Interface substitutions in a nanobody designed against a VapC family toxin

The target is a type II toxin-antitoxin system VapC family toxin from Verrucomicrobiaceae.

Target sequence: MSVCADTGFIVKLYLKEANSPQALALLASLSPPIFVTTWHVLEVSNAIQRAVFVGGITPAQASQLLSIFDSDLRNGVFNLVEIDHDAVLELARRLTLNHTPVIGTRSLDVLHVASAIELEATDFVSFDQRQRDAAKAEGLNILP

Starting nanobody, numbered sequentially rather than by an antibody scheme: EVQLVESGGGLVQAGGSLRLSCVASGITNVGYAAAWYRQPPGNERDWVATIVEDETFYADSVKGRFTVSRDNAKNTLYLQMNSLEPEDTATYYCWDFQHRIWGQGTLVTVSS

Modelled complex:
């Protein structure tokens, strides 16, 4: 079992949102760490800093959360993996052509699904219905 | 200093019950989210149960038999284990998601 996730899942582990309890429990239940890429690292960092912009947390709180995220990456809470960026972008374009007219997926949505396919993941974690639908159409098992 | 201390482990016959406790000491109590894990002899650490605020989640292998709960006034996380089976034999650890800390573990041995 190899598991990938969208960024929205990972953000729920650091910023309190409606599905954060379910996200924390799901992370705890997964035996091998989920795969993350440098795209996840960028997007999670951005989401935490945007929480400052919208007034949801202070700059000091954001700094602490970023430090915890960096520590989680170092300590193997996630499996930070290298990925063939050109291959993923090419696959993401094919996913856009096949799925976006019907599902309405955005560029980063298809990027995460394409990354999961390229990493040969069996499972995809997302609370975003569009990403869930695209991943399911590509044969991934959807979590939760 | 912040630490988690598990207790309540021991030897019990199959079908029996135990209640484990995890007491937080130091700067803060058991926080927003906490979990129980177990490590069977010679095996990797497995997830058992999670509590986040008032919501509880369980591994399929323990559903209906184990109950996780929290007493914030006592700074304590509990794991009530009923209908114990030999396969439940393990060292049980508590984990605090907020502070990223483990307890020392408490051994549970379930005999046939």
């Amino acid at each position: 079992m190899s598991v990938c996730a969208d960024t929205g899942f990972i953000v729920k582990l650091y910023l309190k949102e409606a599905n954060s309890p379910q996200a924390l429990a799901l992370l705890a239940s997964l035996s091998p760490p989920i795969f993350v890429t440098t795209w996840h690292v960028l997007e999670v960092s951005n989401a935490i800093q945007r929480a400052v912009f919208v007034g949801g947390i202070t700059p000091a709180q954001a700094s602490q959360l970023l430090s915890i995220f960096d520590s989680d990456l170092r300590n193997g809470v996630f499996n930070l993996v290298e990925i063939d960026h050109d291959a993923v972008l090419e696959l993401a374009r094919r996913l856009t052509l096949n799925h976006t007219p019907v599902i309405g997926t955005r560029s980063l949505d298809v990027l995460h699904v394409a990354s999961a396919i390229e990493l040969e993941a069996t499972d995809f974690v997302s609370f975003d219905q569009r990403q869930r639908d695209a991943a399911k159409a590509e044969g991934l098992n959807i979590l939760p | 200093e912040v630490q988690l201390v598990e207790s309540g482990g021991g030897l019990v016959q199959a079908g029996g019950s135990l209640r484990l406790s995890c007491v937080a000491s130091g700067i803060t109590n058991v926080g927003y989210a906490a979990a129980w894990y177990r490590q069977p002899p010679g095996n990797e650490r497995d997830w058992v149960a999670t509590i986040v605020e008032d919501e509880t989640f369980y591994a399929d292998s323990v559903k209906g038999r184990f109950t996780v709960s929290r007493d914030n006034a006592k700074n304590t996380l509990y794991l009530q284990m009923n209908s114990l089976e030999p396969e439940d034999t393990a060292t049980y650890y508590c984990w605090d998601f907020q502070h990223r800390i483990w307890g020392q573990g408490t051994l549970v041995t379930v005999s046939s």

All structures, gains, losses and neutral effects described here are computed, not measured.

1. Under E53D, the interface is predicted to become weaker. Glu53, in the binder's CDR2, forms a salt bridge with target Lys16, and aspartate offers the same charge on a side chain one methylene shorter. The bridge survives in the model, so the contacts alone do not explain the loss. The starting design remains the incumbent.

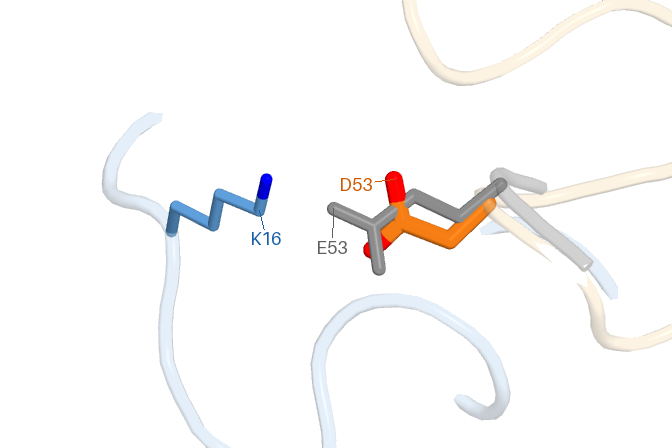
E53D beside target Lys16, with the old side chain gray, the new one orange and target residues blue, as in all close-ups. Only one of the repeated predictions is pictured each time, with dashes for its possible hydrogen bonds; the description keeps to bonds found in a majority of the models.

2. As a result of R100M, much of the predicted affinity is lost. Arg100 in CDR3 forms a salt bridge with target Asp72. Methionine is long and flexible but uncharged, and the variant cannot be placed reliably on the target. This suggests that chain length cannot stand in for arginine's charged head group, and Arg100 is retained.

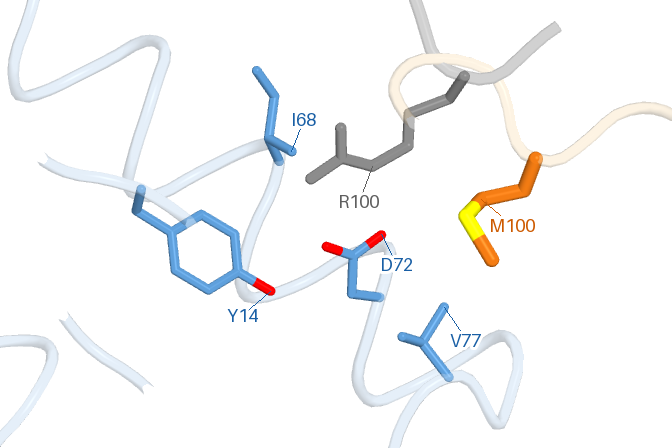
R100M with target Tyr14, Ile68, Asp72 and Val77.

3. For Y32D, the prediction is no appreciable difference. Tyr32 in CDR1 rests against target Lys16 and Leu24, whereas aspartate makes no persistent contact. A negative charge in the vicinity of Lys16 might offset the lost packing, although no salt bridge appears to support this inference. The incumbent keeps its tyrosine.

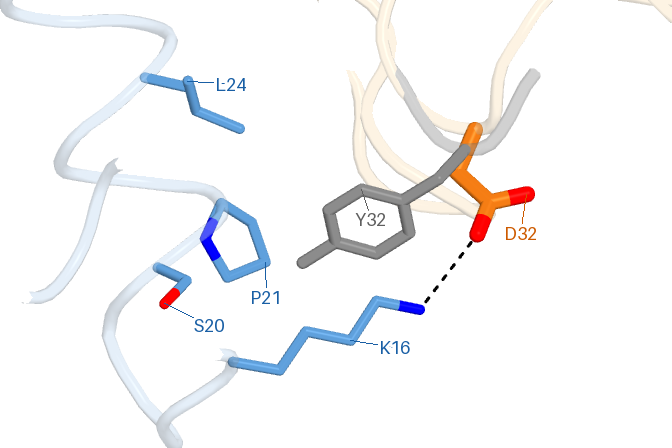
Y32D with target Lys16, Ser20, Pro21 and Leu24.

4. The binder carrying R100K is expected to fall far short of the incumbent. Lysine preserves the positive charge that pairs with target Asp72, yet no dependable binding mode emerges. Charge alone therefore seems insufficient, and the site may need the longer reach and planar hydrogen-bonding group of arginine. The substitution is discarded.

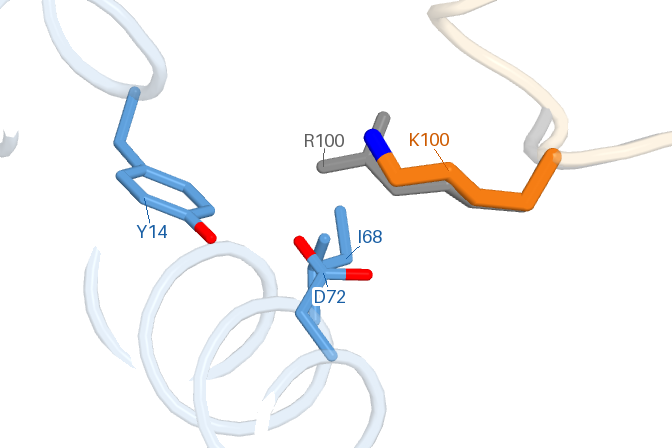
R100K with target Tyr14, Ile68 and Asp72.

5. Compared with the incumbent, the T50M variant is predicted to bind better. Thr50 in CDR2 touches target Ala25, while methionine reaches both Ala25 and Leu24. The longer, nonpolar side chain plausibly covers this hydrophobic helical surface more fully. Elsewhere, binder Glu55 gains a hydrogen bond to target Gln22, which may also contribute. T50M is carried forward in the new incumbent.

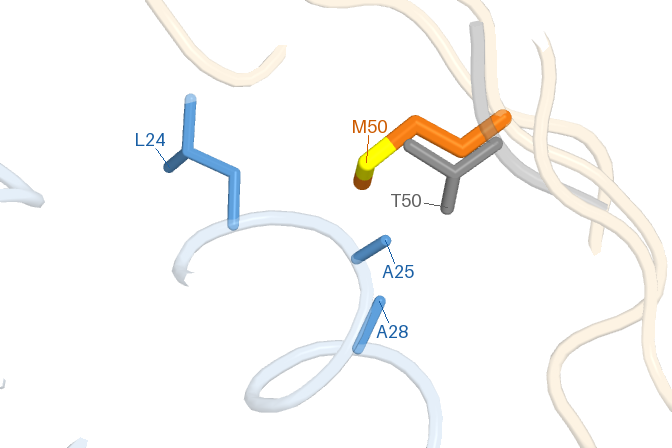
T50M with target Leu24, Ala25 and Ala28.

6. Under F57L/R100Y, the modelled interface becomes much weaker. In the incumbent, Phe57 of CDR2 lies against target Pro21, Gln22 and Ala25, and Arg100 pairs with target Asp72. The variant gives up the ring at one site and the charge at the other, and its placement becomes uncertain. The earlier Arg100 replacements make R100Y a plausible cause, but the two effects cannot be separated. Neither substitution is kept.

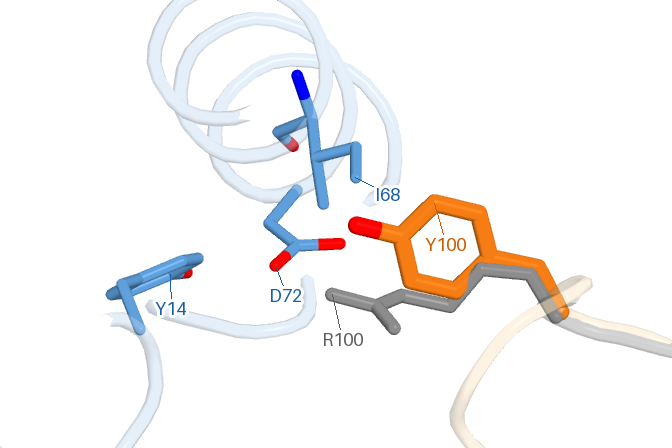
R100Y, superimposed on the earlier design's pose, with target Tyr14, Ile68 and Asp72.

7. As a result of F57V, computed affinity falls sharply. With valine in place of the ring that spans target Pro21, Gln22 and Ala25, no credible complex is obtained. A short, branched side chain probably cannot cover this turn of helix as phenylalanine does, despite being hydrophobic. The incumbent is unchanged.

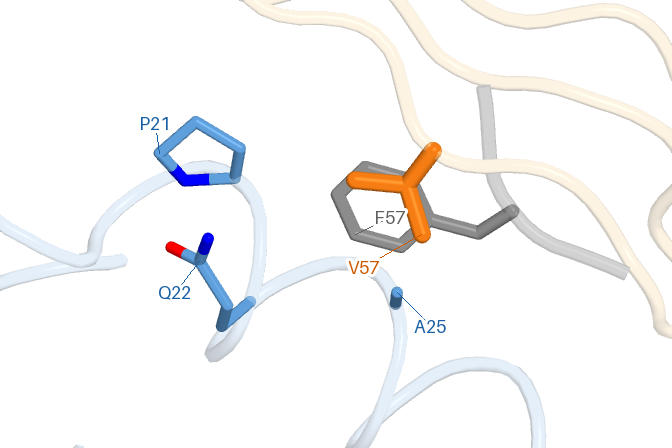
F57V with target Pro21, Gln22 and Ala25.

8. For Y32R/V52M, the prediction is much worse binding. Binder Tyr32 contacts target Lys16 and Leu24, and Val52 in CDR2 sits against target Pro21 and Leu24. The variant has no well-defined orientation on the target. Arginine may be repelled by Lys16, or methionine may crowd a space that fits valine, but the pair does not distinguish these explanations. Both substitutions are dropped.

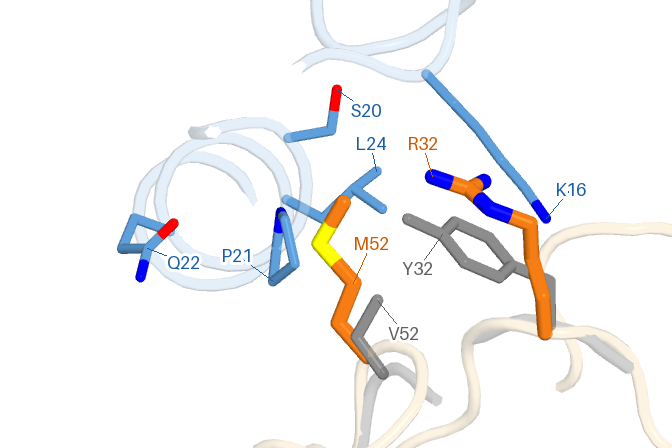
Y32R/V52M, superimposed on the earlier design's pose, with target Lys16, Ser20, Pro21, Gln22 and Leu24.

9. The binder carrying Y32K is predicted to underperform the incumbent by a wide margin. A flexible cation replaces the ring that meets target Lys16 and Leu24, and the complex can no longer be modelled with confidence. Repulsion from Lys16 would fit both this result and the tolerance of aspartate, although aspartate was tested before T50M was adopted. Tyr32 stays.

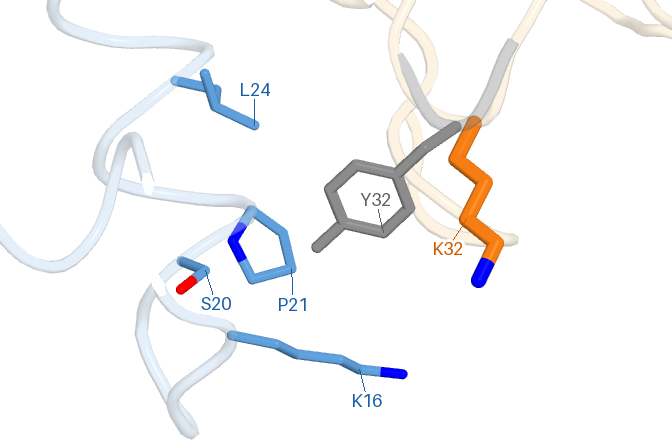
Y32K with target Lys16, Ser20, Pro21 and Leu24.

10. Set against the incumbent, the Y32L variant is judged far worse in predicted binding. Leucine could in principle pack against target Leu24 as tyrosine does, but no reliable arrangement is found. Since leucine is neutral, repulsion cannot account for every loss here. The position may prefer a side chain able to accept a hydrogen bond near target Lys16, as tyrosine and aspartate can. Tyr32 is again retained.

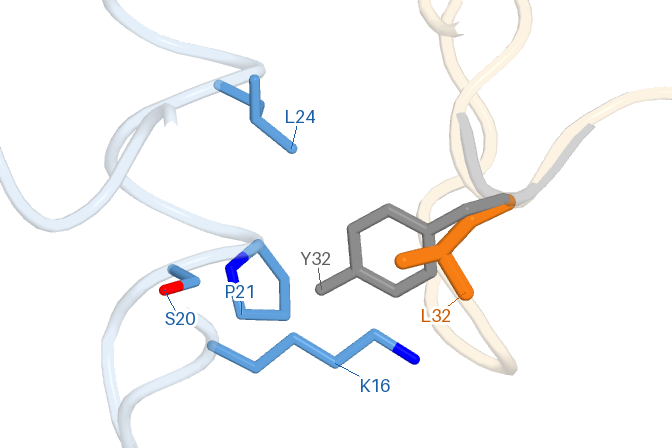
Y32L, superimposed on the earlier design's pose, with target Lys16, Ser20, Pro21 and Leu24.

11. Under E53K/F97Y, the interface is expected to weaken greatly. E53K turns the salt-bridge partner of target Lys16 into a like charge. F97Y adds a hydroxyl to the CDR3 ring that contacts target Leu24 in the incumbent. Either repulsion or a polar group on a nonpolar surface could be costly, but with no trustworthy structure for the variant and two changes at once, the cause remains open. Neither is carried forward.

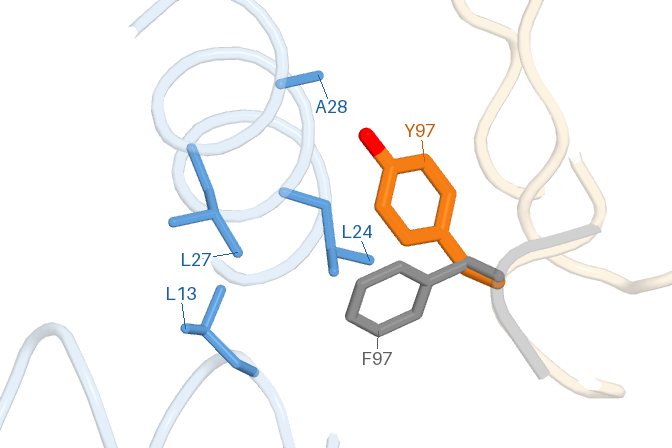
F97Y, superimposed on the earlier design's pose, with target Leu13, Leu24, Leu27 and Ala28.

12. As a result of E53L, a large loss of affinity is predicted. Leucine cannot reproduce glutamate's salt bridge to target Lys16, and the binder finds no settled position in the model. The loss exceeds that computed for aspartate, which suggests that an acidic group at this site matters more than its exact reach. The incumbent stands.

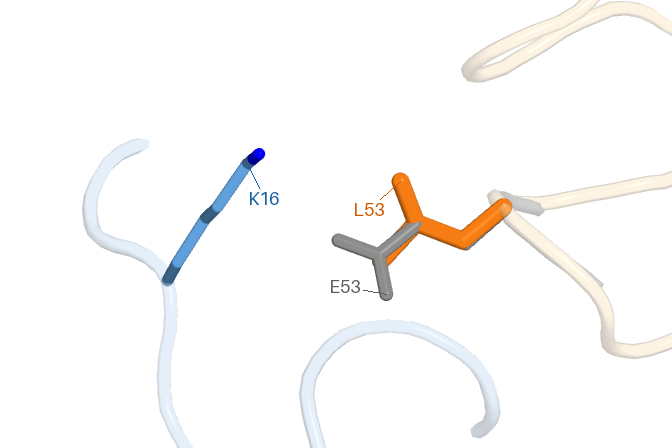
E53L, superimposed on the earlier design's pose, with target Lys16.

13. For F57W, the predicted outcome is much poorer binding. Tryptophan keeps an aromatic surface at the position facing target Pro21, Gln22 and Ala25, yet gives no convincing complex. Taken with the valine result, this implies a close requirement for shape, with phenylalanine fitting where a smaller or a larger side chain does not. Phe57 is kept.

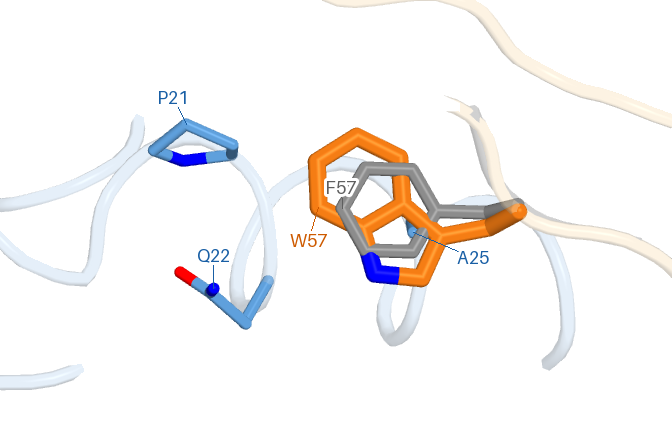
F57W, superimposed on the earlier design's pose, with target Pro21, Gln22 and Ala25.

14. The binder carrying F97W is predicted to outperform the incumbent. Where Phe97 contacts only target Leu24, tryptophan packs against Leu13, Leu24 and Leu27 and forms a hydrogen bond to the Leu13 backbone. The indole appears well suited to this leucine cluster because it combines a broad nonpolar face with an NH donor. The incumbent becomes T50M/F97W.

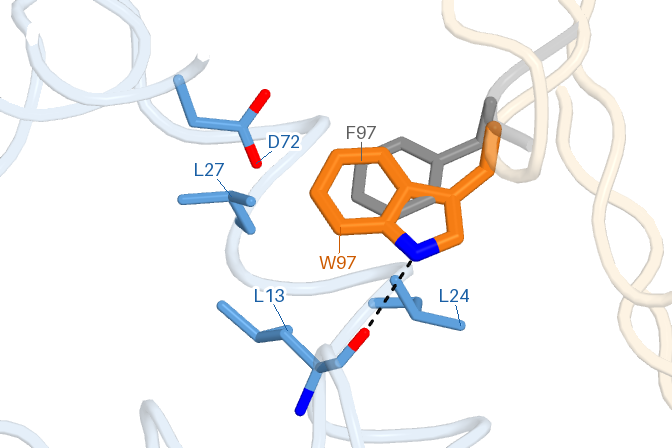
F97W with target Leu13, Leu24, Leu27 and Asp72.

15. Assessed against the incumbent, the G31F/E53D variant has better computed binding. Position 31 in CDR1 makes no lasting target contact as either glycine or phenylalanine, and Asp53 only grazes target Lys16 where glutamate formed a salt bridge. Elsewhere, binder framework residue Tyr37 gains a hydrogen bond to the backbone of target Ala28, while binder Tyr32 loses contact with target Leu24. These changes hint at a small shift in how the nanobody sits, but do not clearly explain the gain. E53D alone was unfavorable in the starting design, a different background, and G31F is untested alone, so neither can take the credit. Both are carried forward.

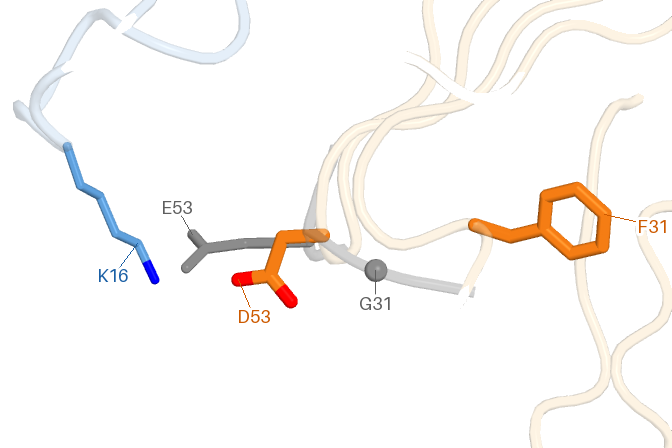
G31F/E53D with target Lys16.

The best design overall is G31F/T50M/E53D/F97W. It is predicted to bind far better than the starting nanobody, and its interface is modelled with confidence.

Final sequence: EVQLVESGGGLVQAGGSLRLSCVASGITNVFYAAAWYRQPPGNERDWVAMIVDDETFYADSVKGRFTVSRDNAKNTLYLQMNSLEPEDTATYYCWDWQHRIWGQGTLVTVSS

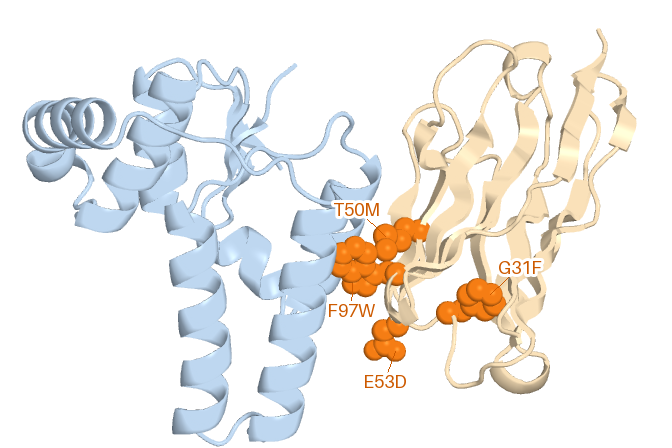
The whole final complex, with the target pale blue, the binder pale orange and side chains that differ from the start as orange spheres.

The predictions favor a binder that covers the target's helical face from Pro21 to Ser29 with well-fitted nonpolar side chains. On the binder, this means phenylalanine at 57 over target Pro21, Gln22 and Ala25, methionine at 50 across Leu24 and Ala25, and tryptophan at 97. In the final model Trp97 meets target Leu24, Leu27 and Val77 without its earlier bond to Leu13, so its broad surface seems the more durable feature. Binder Tyr37, Trp47, Val52 and Glu55 complete this face, although none is varied alone.

Around this core, the predictions favor polar partners for the target's charges. Binder position 100 calls for arginine opposite target Asp72. Near target Lys16, the preferred residues are tyrosine at 32, which hydrogen-bonds to it in the final model, and an acidic residue at 53, with aspartate favored only alongside G31F in the improved background. The substitutions to avoid are lysine or methionine at 100, valine or tryptophan at 57, lysine or leucine at 32, and those that remove the negative charge at 53.